The target was a DUF1572 domain-containing protein from an unclassified Gilvibacter.

Target sequence, possibly a single domain: MKSKELADRLREVILNGTWVANTNFKDQIQDMDFQGANLSLAGRNSIGLLAQHIHYYIAGVLEAFQSGQLTIRDKFSFDFSPFESQQQWKDFQESFWKDTEALAQIIQAMPDADLGEAFIDPKYGHMQRNIDGLIEHSYYHLGQVALLKKMIAQQNGVE

Starting nanobody (VHH), numbered sequentially along the chain: QVQLQESGGGLVQAGGSLRLSCAASGTISGKGLTGWYRQAPGKQREWVAGILTDGYTMYADFVKGRFTISRDNAKNTVFLQMNSLKPEDTAVYYCNRWDFSLPIDENPWGKGTQVTVSS

All structures and binding effects described here were computed, and none was measured.

## Variant 1: I104V

I104V, in CDR3, was predicted to impair binding relative to the starting design, which remained the incumbent. Binder Ile104 had rested against target Phe65, Gly68 and Ile120, whereas the valine variant could not be placed reliably. The shorter side chain may have left this largely nonpolar patch underfilled.

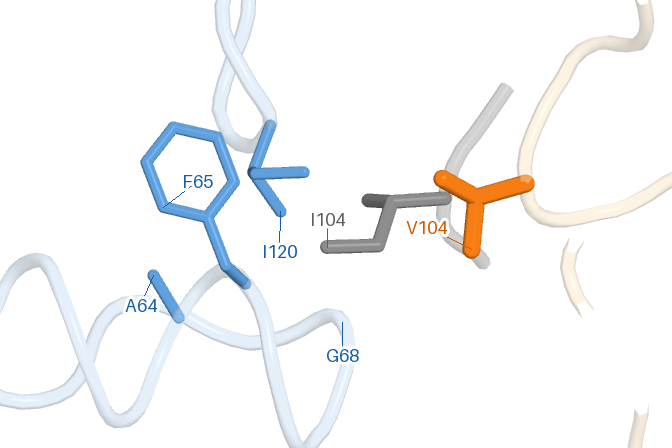
I104V is shown with the old side chain in gray, the new one in orange, and target Ala64, Phe65, Gly68 and Ile120 in blue. Only one of the repeated predictions is pictured each time, with dashes for its possible hydrogen bonds; some don't hold up in repeat predictions, and the text doesn't count them.

## Variant 2: Y56L

The predicted effect of Y56L, in CDR2, was strongly negative. Binder Tyr56 had lain against Ala102 and Gln105 on a target helix, and with leucine no dependable complex emerged. A flat aromatic ring probably covered this surface better than a shorter, branched side chain.

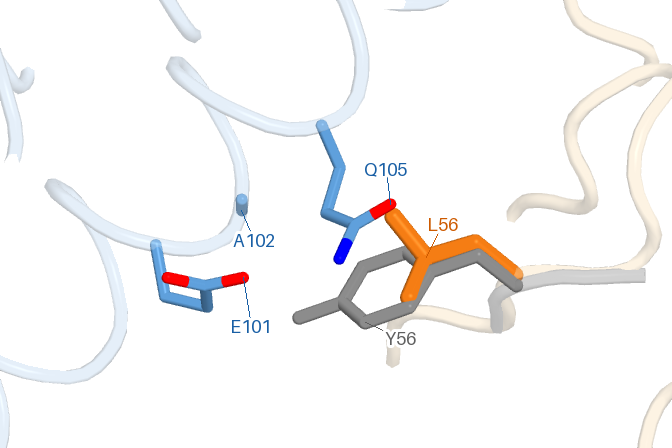
Y56L is laid onto the earlier design's pose beside target Glu101, Ala102 and Gln105.

## Variant 3: K31F

With K31F in CDR1, the nanobody was predicted to bind far more weakly. Binder Lys31 had only grazed target Ala109, yet phenylalanine left the binding mode uncertain. With so little contact to lose, the likelier problem was accommodating a rigid, bulky ring.

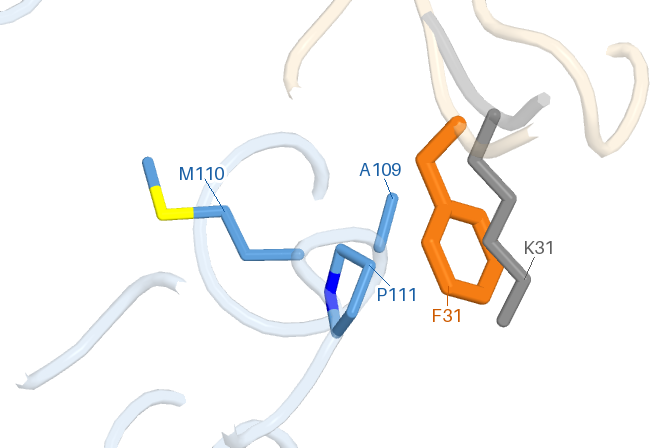
K31F is superimposed on the earlier pose near target Ala109, Met110 and Pro111.

## Variant 4: W98D

W98D, in CDR3, was predicted to impair binding severely. Binder Trp98 had packed against target Phe65 and Met110, and the aspartate variant had no reliable placement. Aspartate presumably gave up that packing while setting a short, charged group against nonpolar side chains.

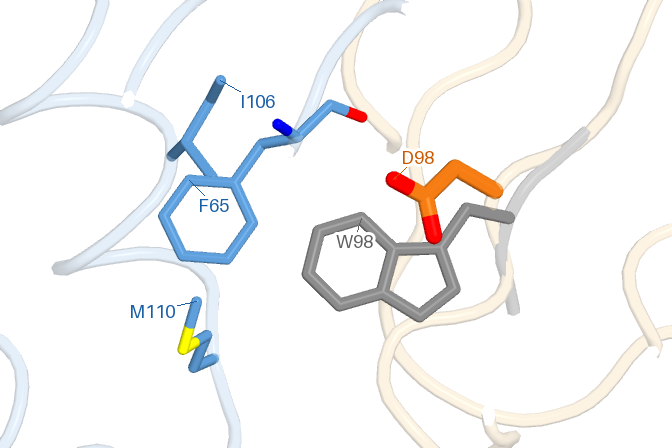
W98D is laid onto the earlier pose with target Phe65, Ile106 and Met110.

## Variant 5: F100R

F100R, also in CDR3, had a strongly negative predicted effect. Binder Phe100 had covered target Ala109, Met110 and Pro111, but arginine yielded no trustworthy arrangement. This hydrophobic patch probably offered little to compensate for stripping water from a charged group.

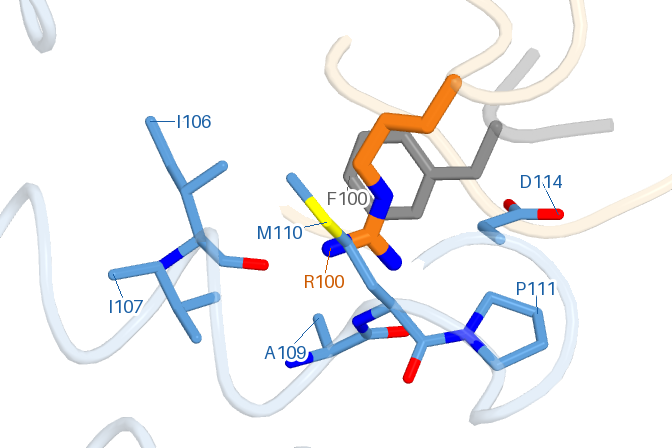
F100R is overlaid on the earlier pose among target Ile106, Ile107, Ala109, Met110, Pro111 and Asp114.

## Variant 6: K31G

K31G was predicted to improve binding, and this variant became the incumbent. The marginal contact of binder Lys31 with target Ala109 disappeared, and glycine made no persistent contact in its place. Binder Tyr37 also stopped packing against target Gln66. These losses did not explain the gain, although, taken with K31F, the result suggested that CDR1 benefited from less bulk or more backbone freedom here.

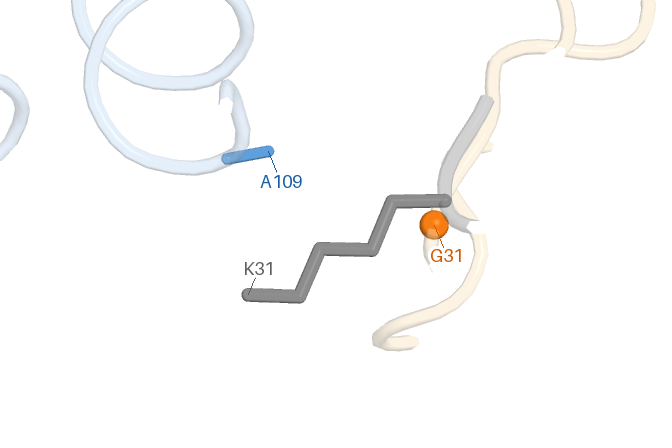
K31G is shown beside target Ala109.

## Variant 7: T34M

T34M, in CDR1, left predicted binding essentially unchanged and was not kept. Neither threonine nor methionine consistently reached the target, but the nanobody shifted. Binder Gly31 gained a backbone hydrogen bond to target Asp114, while binder Trp98 and Phe100 met target Gly68 and Phe65, respectively. In exchange, binder Leu52 and Phe100 left target Ala109, and binder Trp98 left target Met110. The gains and losses apparently balanced.

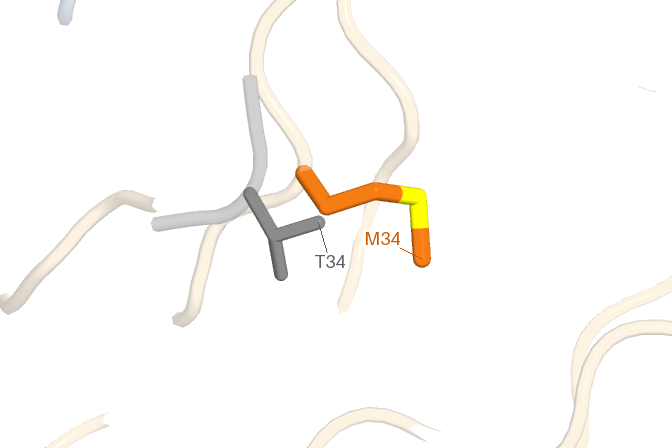
T34M is shown with no target residue near enough to draw.

## Variant 8: W98R

The W98R variant was predicted to bind more tightly and became the incumbent, retaining K31G. Where binder Trp98 had packed against target Phe65 and Met110, arginine hydrogen-bonded to the backbone of target Ala64 and Phe65. As the nanobody shifted, binder Phe100 exchanged target Ala109 and Pro111 for Phe65 and Ile106, and binder Ile104 lost target Phe65. Arginine has the length and hydrogen-bond donors to engage backbone carbonyls, which may explain why it fared so differently from aspartate.

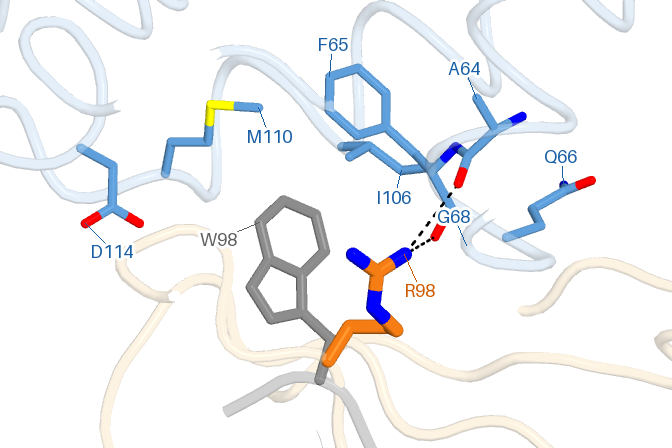
W98R is shown with target Ala64, Phe65, Gln66, Gly68, Ile106, Met110 and Asp114.

## Variant 9: T53I

The predicted effect of T53I, in CDR2, was negative. Neither residue made a lasting target contact, but in the variant binder Asp99 lay close to target Asp114. Repulsion between these carboxylates may have contributed, though its link to the mutation was unclear.

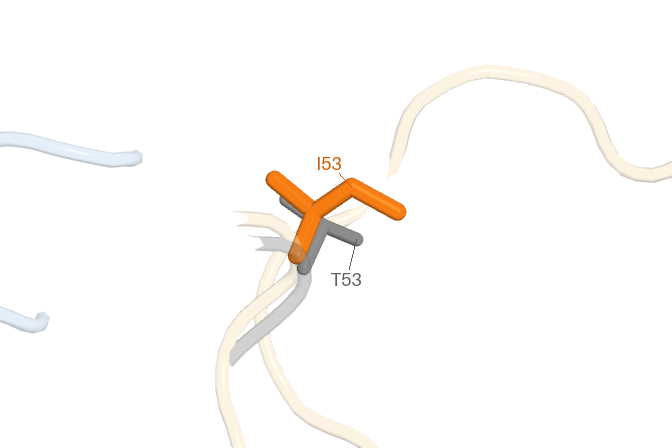
T53I is shown without target residues, none being close enough.

## Variant 10: L33E

L33E, in CDR1, was predicted to impair binding greatly. In the incumbent, binder Leu33 only brushed target Phe65, Gln66 and Ile106, yet with glutamate no convincing complex was obtained. A carboxylate was probably poorly tolerated beside the target's hydrophobic side chains.

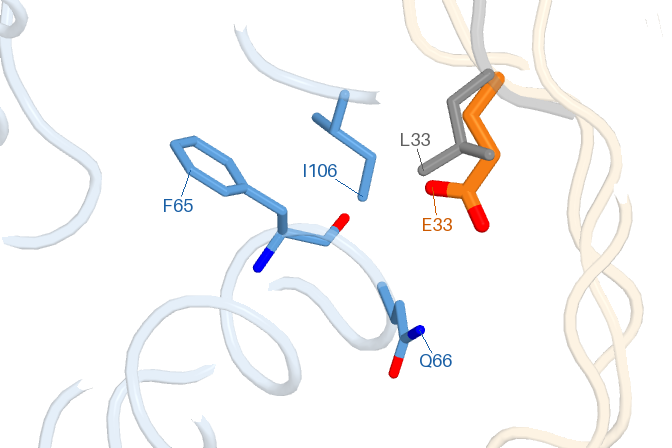
L33E is laid onto the earlier pose near target Phe65, Gln66 and Ile106.

## Variant 11: L33V

With L33V, the nanobody was predicted to bind much more weakly. The light contacts of binder Leu33 with target Phe65, Gln66 and Ile106 gave way to an unresolved binding mode. Because valine is also nonpolar, hydrophobicity alone seemed insufficient, and leucine's reach or shape probably mattered.

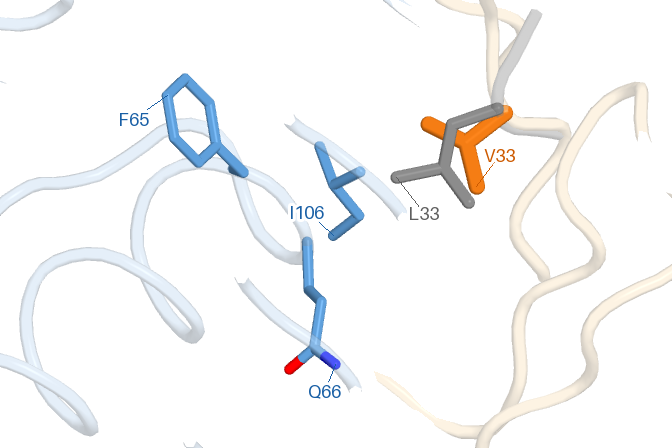
L33V is overlaid on the earlier pose with target Phe65, Gln66 and Ile106.

## Variant 12: L102K

L102K, in CDR3, had a positive predicted effect and joined K31G/W98R in the incumbent. Binder Leu102 had made no stable target contact, whereas Lys102 formed a backbone-to-backbone hydrogen bond with target Ile120. Since the bond did not involve the side chain, lysine may have acted indirectly, by favoring a suitable loop conformation or tolerating solvent better than leucine.

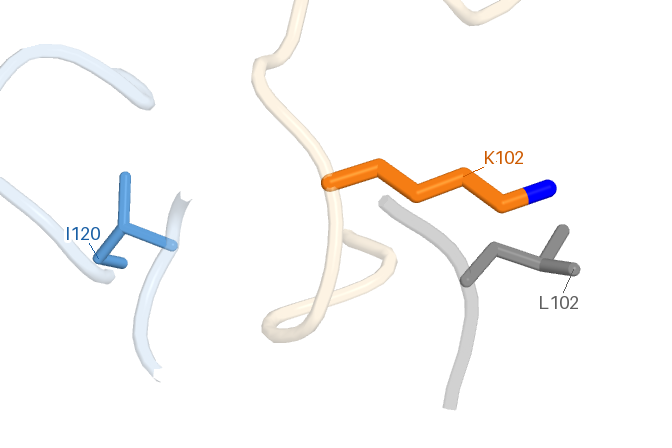
L102K is shown beside target Ile120, with the old binder laid onto the new pose.

## Variant 13: L33I

L33I was predicted to impair binding. Binder Leu33 had lightly touched target Phe65, Gln66 and Ile106, but isoleucine grazed only Phe65. Binder Gly31 gained a backbone hydrogen bond to target Asp114, while binder Leu52 and Ser101 lost their packing against target Ala109 and Ala118, respectively. Isoleucine and valine both branch next to the backbone, a shape that may have fitted this position poorly.

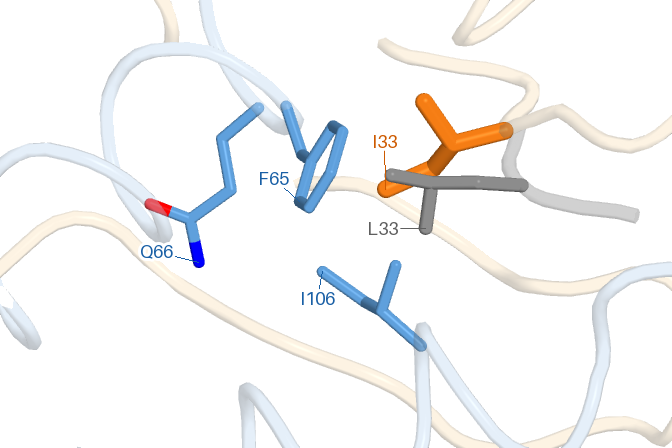
L33I is shown with target Phe65, Gln66 and Ile106.

## Variant 14: R98W

The reversion R98W had a negative predicted effect, so arginine stayed. Its hydrogen bonds to the backbone of target Ala64 and Phe65 were replaced by tryptophan packing against target Phe65, Met110 and Met127. The nanobody shifted, returning binder Phe100 to target Ala109 and Pro111, and binder Ile104 to target Phe65. Binder Phe100 also lost target Phe65 and its backbone hydrogen bond with target Ile120, and binder Ser101 left target Ala118. The hydrogen-bonded arrangement thus appeared preferable to the packing that tryptophan offered.

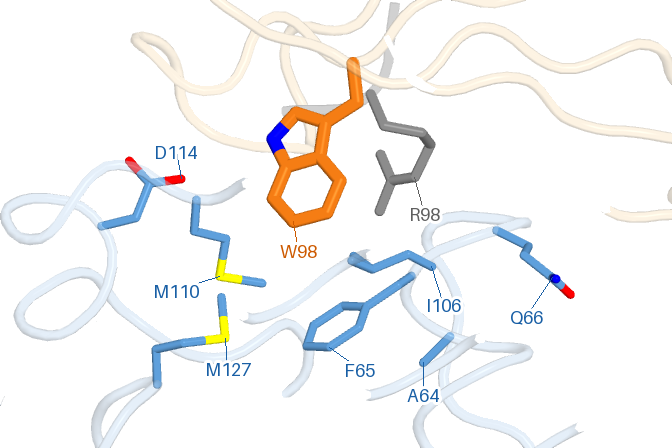
R98W is shown among target Ala64, Phe65, Gln66, Ile106, Met110, Asp114 and Met127.

## Variant 15: S101Y

The predicted effect of S101Y, in CDR3, was roughly neutral, and the incumbent stood. Binder Ser101 had rested against target Ala118, whereas tyrosine found no consistent partner. The pose changed, with binder Leu52 losing target Ile106 and binder Ile104 losing target Ser67. The contacts did not explain why these losses carried no evident cost.

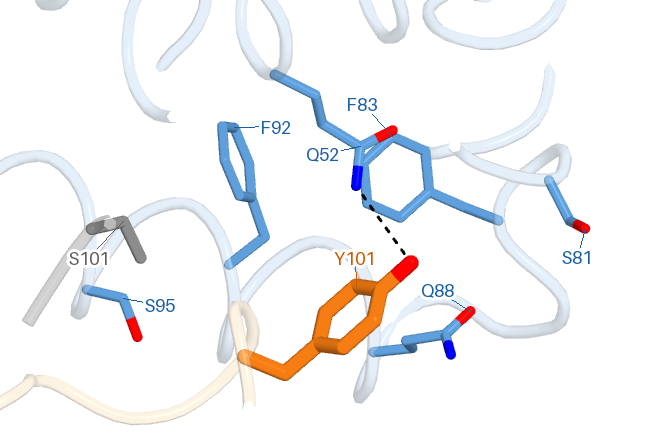
S101Y is shown with target Gln52, Ser81, Phe83, Gln88, Phe92 and Ser95, with the old binder laid onto the new pose.

## Variant 16: I104L

The I104L variant was predicted to bind more weakly and was not retained. Binder Ile104 had packed against target Ser67 and Gly68, but leucine kept only Ser67, and binder Pro103 lost contact with target Asp121. As leucine and isoleucine are the same size, the position of the branch probably affected how CDR3 was seated.

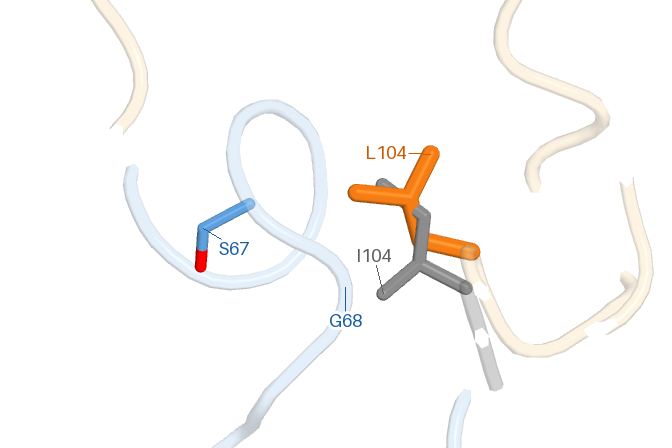
I104L is shown beside target Ser67 and Gly68.

## Final design and target preferences

The best design carried K31G/W98R/L102K. It was predicted to bind far more tightly than the starting nanobody, and its interface was modelled with confidence.

Final sequence: QVQLQESGGGLVQAGGSLRLSCAASGTISGGGLTGWYRQAPGKQREWVAGILTDGYTMYADFVKGRFTISRDNAKNTVFLQMNSLKPEDTAVYYCNRRDFSKPIDENPWGKGTQVTVSS

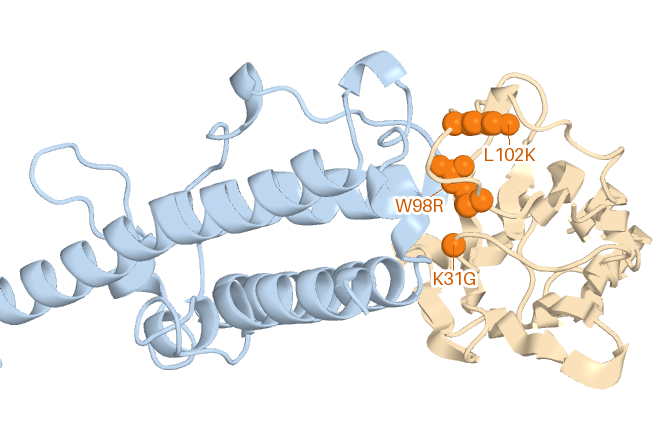
The final complex is shown with the target in pale blue, the binder in pale orange and the side chains that differ from the start as orange spheres.

The predictions favored a binder that combined nonpolar packing on the target's helices with hydrogen bonds to its backbone. In CDR2, Leu52, an aromatic Tyr56 and Met58 together covered target Ala102, Gln105, Ile106 and Ala109. In the framework, where no mutation was tried, Tyr37 bonded to the backbone of target Gln66, Trp47 lay against target Gln66 and Ser67, and Asp61 formed a salt bridge with target Lys98.

In CDR3, the predictions favored arginine at position 98 to reach the backbone of target Ala64 and Phe65, and phenylalanine at 100 to cover target Phe65, Ile106 and Met110. The backbones of binder Phe100 and Lys102 paired with that of target Ile120, flanked by binder Ser101 and Pro103 against target Ala118 and Asp121. Exact shape appeared to matter at binder positions 33 and 104, where leucine and isoleucine, respectively, outperformed close relatives, and glycine was the best residue tried at 31.

The predictions argued against a bulky ring at binder position 31, acidic residues at 33 or 98, isoleucine at 53, leucine at 56 and arginine at 100. They also disfavored seemingly conservative swaps among leucine, isoleucine and valine at 33 and 104, even where the original contact was light.